The target is an ABC-type transport auxiliary lipoprotein component domain-containing protein from Alphaproteobacteria: MVSTFSVRSLTLMAYIFVFPLQGCLLSTEPAPEDRYYRLQILNNPTPLPIPKFQGIIEVERFVADGVTAGRPIVYSEVNTPNQLKEYHYHFWTEPPTIMLRDQLVSFLRHANIASSVVTPEMRVRSDFSLTGKIYRLERVLGKSSFAIIEMELSLRRPETGELILLRNYSHKGPSNNKGVAGAVSSLKNALSTIYSEFLKDLLEQKL

The starting binder is a nanobody of 113 residues: DVQLVESGGGLVQPGGSLRLSCAASESIDKFYLMAWYRQGPGEQRELVAVITTAGSQAYADSVKGRFTISRDNAKNMVYLLMSNLRPEDTAVYYCNRFGDGPWGQGTQVTVSS

The site consists of the target's loop residues T46 to K52, Q54 and K206, together with the helical residues L203 and E204. At the start, binder Y32 in CDR1 rests against target P51, K52 and L203 and hydrogen-bonds to the backbone of I50 and P51. Binder L33 and V50 meet target P49, binder T52 and A58 meet I50, and F98 in CDR3 covers T46, L48 and P49.

Numbering is sequential along each chain and follows no antibody scheme. All structures and binding changes here come from computer prediction, with nothing measured in the lab. Each variant is built on, and compared with, the best design so far, called the parent sequence.

## Variant 1: positions 32, 56 and 99

For the Y32F, S56R, G99E variant, the predicted strength of binding grows. Binder F32 lacks tyrosine's hydroxyl and loses the backbone hydrogen bonds, but stays against target P51 and K52. R56 lies along target I50, which serine only grazed, and E99 reaches target T46. The added contact may outweigh the lost bonds, although no single replacement can take the credit. All three enter the parent sequence.

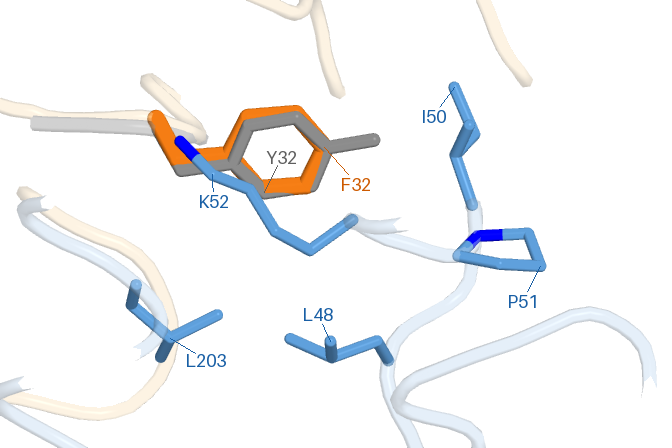
Y32F beside target I50, P51, K52 and L203, with the old side chain in gray, the new one in orange and target residues in blue. Each close-up shows one of several predicted models, with close polar atoms joined by dashes; the description keeps to bonds found in a majority of the models.

## Variant 2: positions 56 and 98

The annotation for R56F with F98H is strongly affinity-reducing in the prediction, and the binder can no longer be placed reliably. In the parent, F98 spans target T46 to P49 and R56 leans on I50. Histidine is smaller and more polar than phenylalanine, so it may suit this largely nonpolar stretch poorly, but R56F could also be responsible.

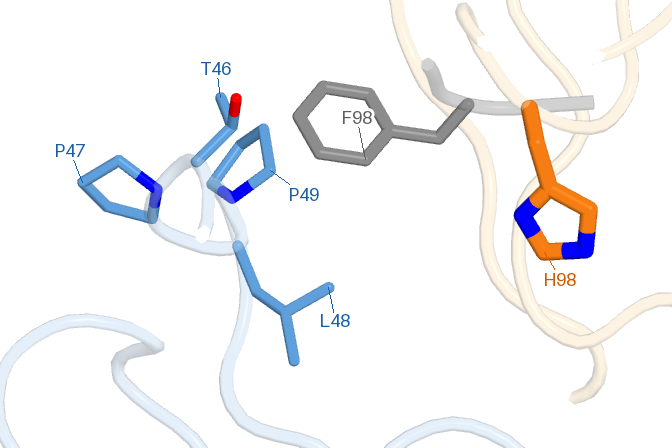
F98H, laid onto the parent's pose, with target T46, P47, L48 and P49.

## Variant 3: positions 50, 56 and 99

For binding to the target, the combination of V50P, R56S and E99K is predicted to be detrimental. Binder P50 keeps target P49 but loses I50, S56 hardly reaches I50, and K99 has no lasting contact where glutamate met T46. Binder L47 now touches P49, apparently too little to make up for the thinner cover over I50 and T46.

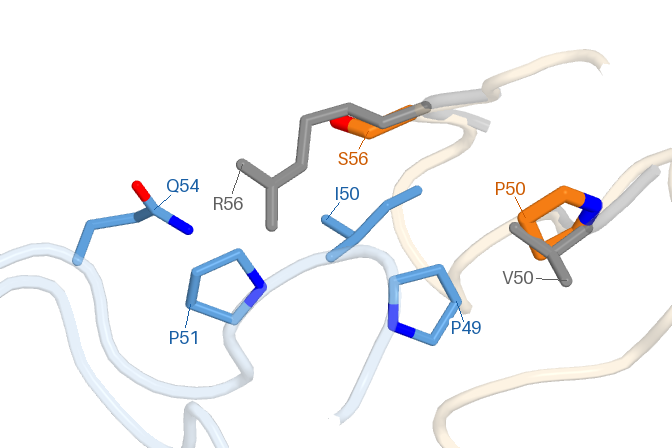
V50P and R56S with target P49, I50, P51 and Q54.

## Variant 4: positions 32, 56 and 58

Given F32E, R56T and A58Q, predicted binding drops steeply, and no dependable complex emerges. The parent uses F32 against target P51 and K52, and both R56 and A58 against I50. Glutamate might seem a good partner for K52, but it offers little of the nonpolar surface that a proline ring and a lysine's carbon chain favor. The changes around I50 may add to the loss.

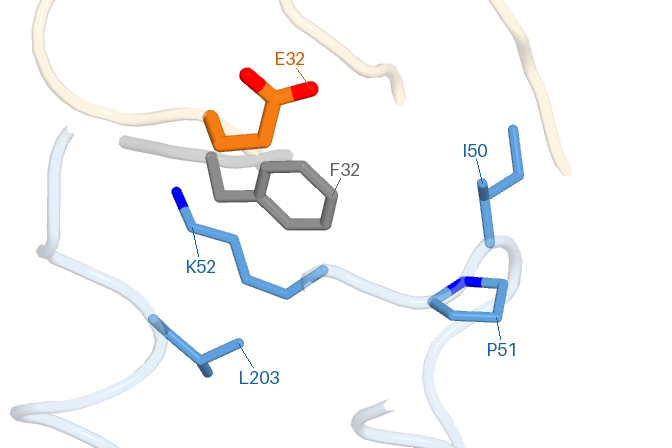
F32E with target I50, P51, K52 and L203.

## Variant 5: positions 54 and 58

For the A54D, A58K variant, the computed strength of binding grows. Where alanine touched only target I50, binder K58 lies across P49 and I50 and hydrogen-bonds to the P49 backbone. Lysine suits an exposed loop because its carbon chain can cover nonpolar groups while its amine reaches a carbonyl. Binder R56 also gains target Q54. Position 54 of the binder makes no lasting contact before or after, so K58 is the more visible explanation, though an indirect effect of D54 is possible. Both replacements are carried forward.

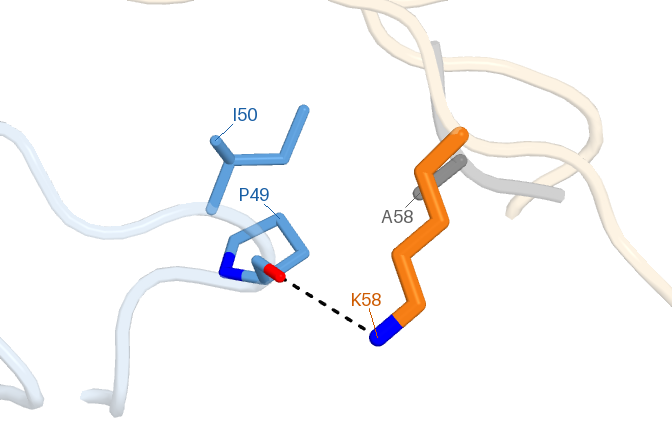
A58K with target P49 and I50.

## Variant 6: positions 32 and 98

The pair F32V and F98L is annotated as strongly affinity-reducing in the model, which finds no trustworthy arrangement of the chains. In the parent, F32 covers target P51, K52 and L203, and F98 covers T46, L48 and P49. Both new residues are hydrophobic, which suggests that at least one of these positions also needs the size or flat face of a ring.

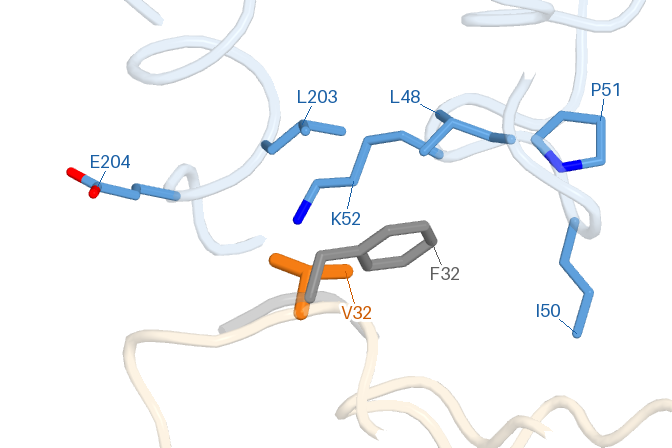
F32V, laid onto the parent's pose, with target I50, P51, K52 and L203.

## Variant 7: positions 54 and 99

For predicted binding, D54L with E99L is detrimental. Binder L99 still touches target T46 but cannot make the hydrogen bond that E99 forms there in the parent. Binder L54, like the aspartate, stays clear of the target, yet nearby R56 loses both its contact with target Q54 and its hydrogen bond to the P51 backbone. One possibility is that D54 helps to orient the arginine.

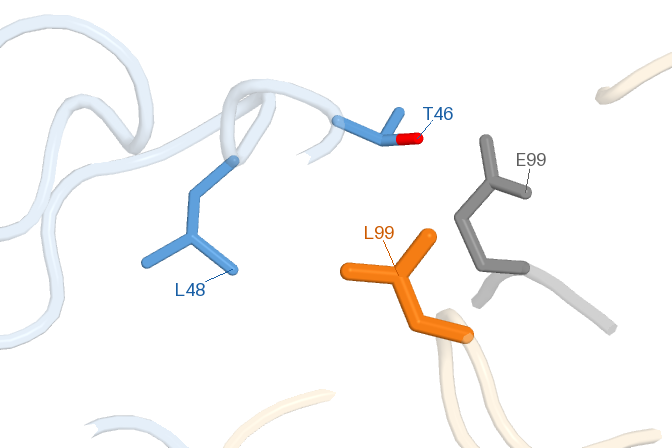
E99L with target T46 and L48.

## Variant 8: positions 50, 56 and 98

Given V50E, R56H and F98Y, modelled binding falls sharply, leaving the binder's position uncertain. Glutamate puts a charge where binder V50 met the nonpolar target residues P49 and I50. Histidine lacks the reach of R56, and tyrosine adds a hydroxyl to the ring beside target L48 and P49. Any of these could be costly, so the result does not single out tyrosine at 98.

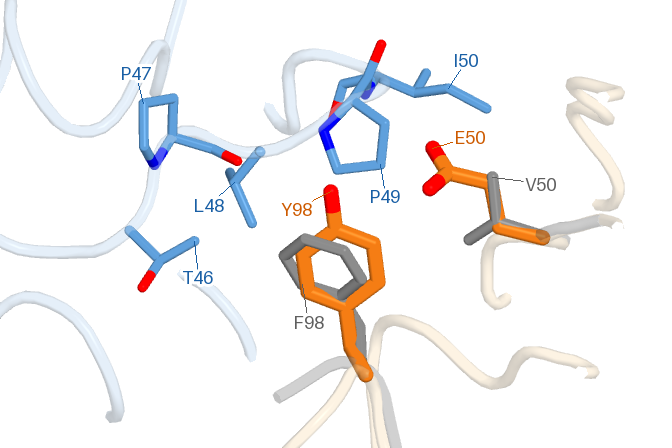
F98Y and V50E, laid onto the parent's pose, with target T46, L48, P49 and I50.

## Variant 9: positions 57, 58 and 99

For the Q57T, K58A, E99L variant, the predicted strength of binding persists at about the same level. Binder A58 keeps target I50 but gives up P49 and its backbone hydrogen bond, and L99 loses the bond to T46. T57 only brushes I50, as glutamine did. The contacts do not explain why these losses cost so little: either the bonds are dispensable or T57 compensates. The parent sequence is retained.

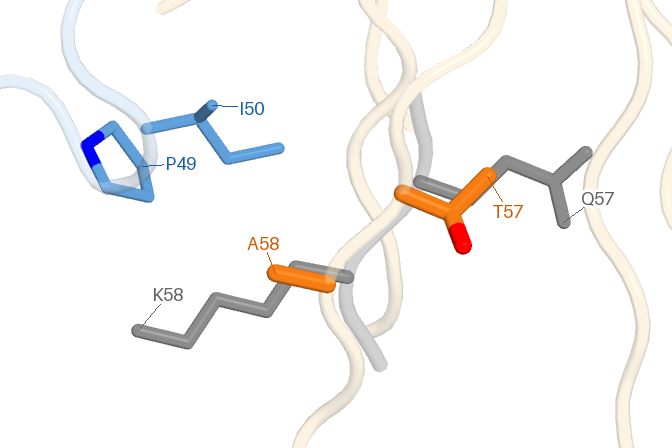
K58A and Q57T with target P49 and I50.

## Variant 10: positions 32 and 56

The annotation for F32L with R56S is a large predicted reduction in affinity, with no reliable model of the complex. Leucine removes the ring from target P51, K52 and L203, while serine is too short to reproduce arginine's hold on I50, P51 and Q54. Both parent residues engage P51, so the pair probably weakens the same part of the interface.

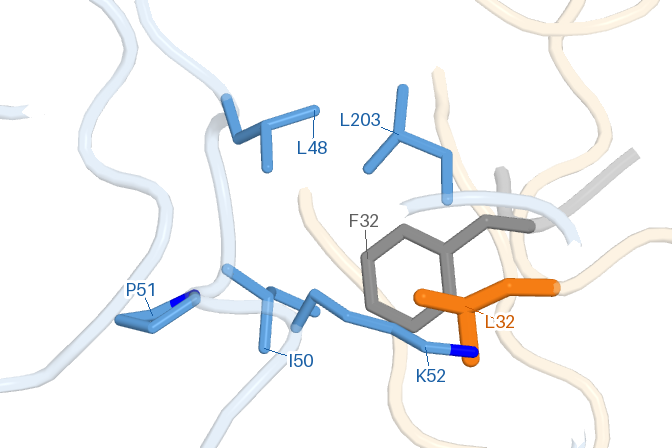
F32L with target I50, P51, K52 and L203.

## Variant 11: positions 32 and 33

For binding to the target, F32W with L33Y is computed to be highly detrimental. Binder W32 retains only target K52. Y33 leaves P49 for L48, I50 and L203 and hydrogen-bonds to the backbone of I50 and K52. Elsewhere, binder L47 picks up P49, but R56 loses its bond to P51 and F98 loses T46. The bulkier pair seems to shift the fit, showing that new hydrogen bonds need not improve an interface.

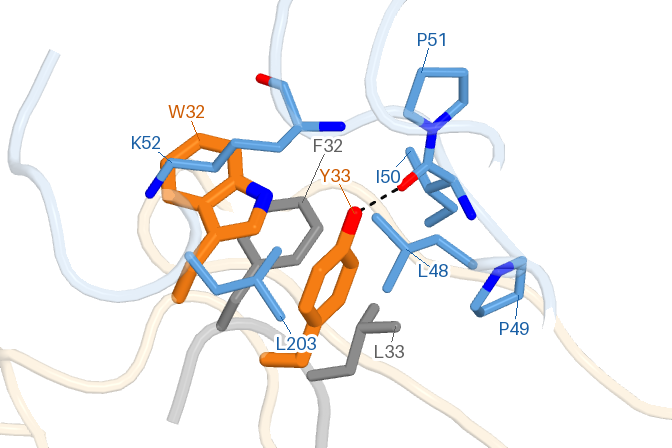
L33Y and F32W with target L48, P49, I50, P51, K52 and L203.

## Variant 12: positions 32 and 50

Given F32D and V50E, expected binding drops heavily, and the chains find no convincing fit. The parent's F32 and V50 together cover the target's P49, I50 and P51. Carboxylates placed there would have to shed water against side chains that offer no polar partner, which probably accounts for the loss.

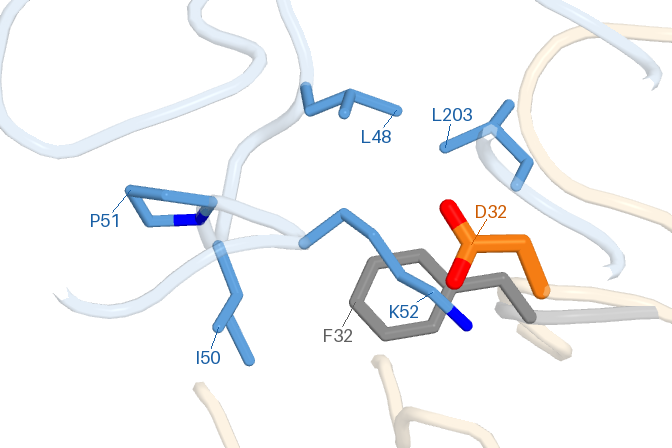
F32D, laid onto the parent's pose, with target I50, P51, K52 and L203.

## Variant 13: positions 32, 56 and 98

For the F32I, R56Y, F98L variant, the predicted strength of binding shrinks greatly, and the bound arrangement is unresolved. Branched aliphatic residues replace the binder's rings beside target P49 and P51, and tyrosine replaces the flexible arginine that reached Q54. As in variant 6, hydrophobicity alone appears insufficient, though the individual costs cannot be separated.

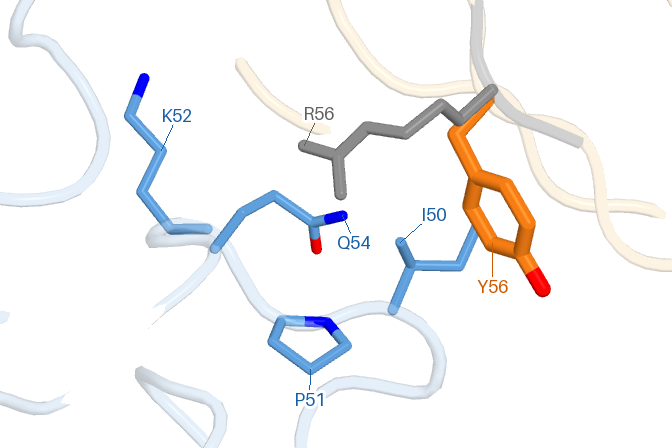
R56Y, laid onto the parent's pose, with target I50, P51, K52 and Q54.

## Variant 14: positions 30 and 32

The pair K30E and F32M is annotated as strongly affinity-reducing in the prediction. Binder M32 keeps target K52 but lets go of P51 and L203, and E30 loses lysine's marginal contact with target E204. Binder L47 gains P49 and F98 gains P47, without rescuing the design. Since K30 contributes little contact, the missing ring is the likelier cause, although repulsion between E30 and E204 may contribute.

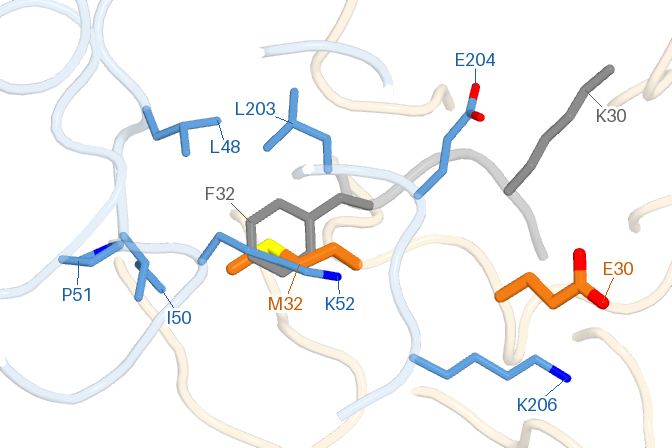
F32M and K30E with target P51, K52, L203, E204 and K206.

## Variant 15: positions 32, 56 and 99

For predicted binding, the set F32Y, R56S and E99K is very detrimental. Binder Y32 keeps all of phenylalanine's partners and adds a hydrogen bond to the target's P51 backbone. S56, however, loses P51 and Q54 and scarcely meets I50, while K99 only skims T46. With the ring contacts intact, the loss plausibly comes from positions 56 and 99, echoing variant 3.

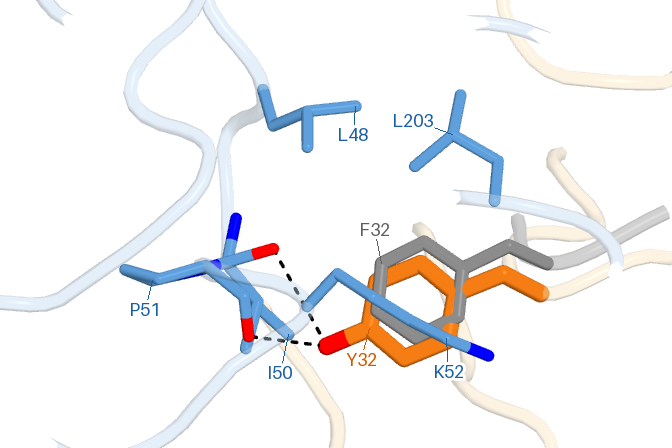
F32Y with target I50, P51, K52 and L203.

## Variant 16: positions 32 and 52

Given F32E and T52D, computed binding drops a long way, and the model cannot settle on a placement. Binder F32 no longer offers a ring to target P51, K52 and L203, and aspartate brings a charge to where binder T52 met I50. This fits the earlier variants with acidic residues facing the nonpolar loop.

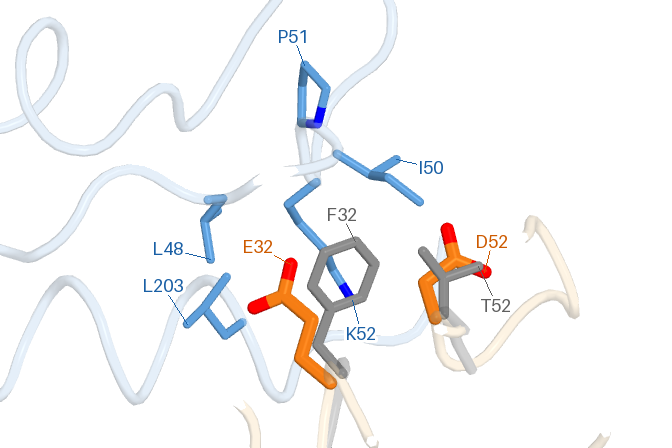
F32E and T52D, laid onto the parent's pose, with target I50, P51, K52 and L203.

## Variant 17: positions 52 and 57

For the T52S, Q57T variant, the predicted strength of binding grows. Binder S52, lacking threonine's methyl group, now only brushes target I50, and T57 remains marginal there. Binder F32 and L33 both gain contact with I50, while K58 loses its hydrogen bond to P49. The smaller serine may let I50 settle closer to CDR1, though a contribution from T57 cannot be excluded. Both replacements are kept.

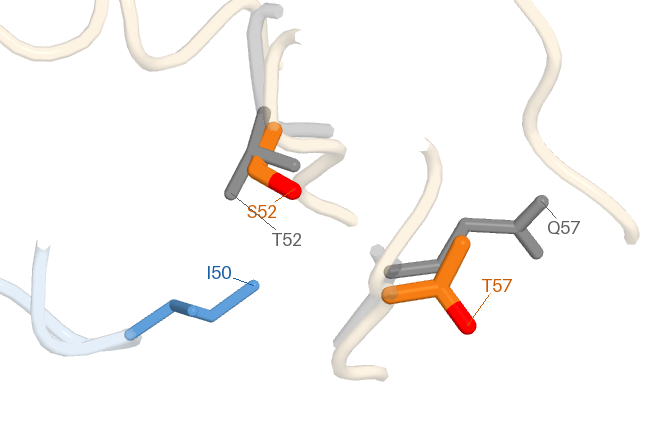
T52S and Q57T with target I50.

## The resulting design

Variant 17 is the best design overall. It carries Y32F, T52S, A54D, S56R, Q57T, A58K and G99E, has a confidently modelled interface, and is predicted to bind far better than the starting nanobody.

Its sequence is: DVQLVESGGGLVQPGGSLRLSCAASESIDKFFLMAWYRQGPGEQRELVAVISTDGRTKYADSVKGRFTISRDNAKNMVYLLMSNLRPEDTAVYYCNRFEDGPWGQGTQVTVSS

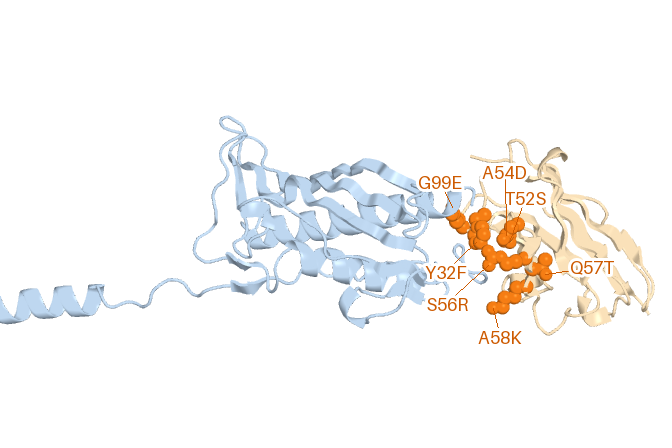
The whole final complex, with the target in pale blue, the binder in pale orange and the side chains that differ from the start as orange spheres.

## What the target wants

The predictions favor a binder that encloses the target's L48–P49–I50–P51 stretch in nonpolar surface. They favor phenylalanine at binder position 32, against I50, P51, K52 and L203, and at 98, against T46, L48 and P49. Between these rings, the modestly sized hydrophobic L33 and V50 cover P49 and I50.

At the edge, long side chains with polar tips fit well. R56 lies along I50 and reaches Q54 and the P51 backbone, while K58 covers P49 and I50 but appears more replaceable. A small residue at 52 may leave useful room for I50. D54, T57 and E99 accompany predicted gains, though none has a prominent contact in the final model.

The predictions disfavor acidic residues at 32, 50 and 52, loss of the ring at 32 or 98, extra bulk at 32 and 33 together, and shortening R56. Every variant combines replacements, so these preferences are inferred from patterns across variants.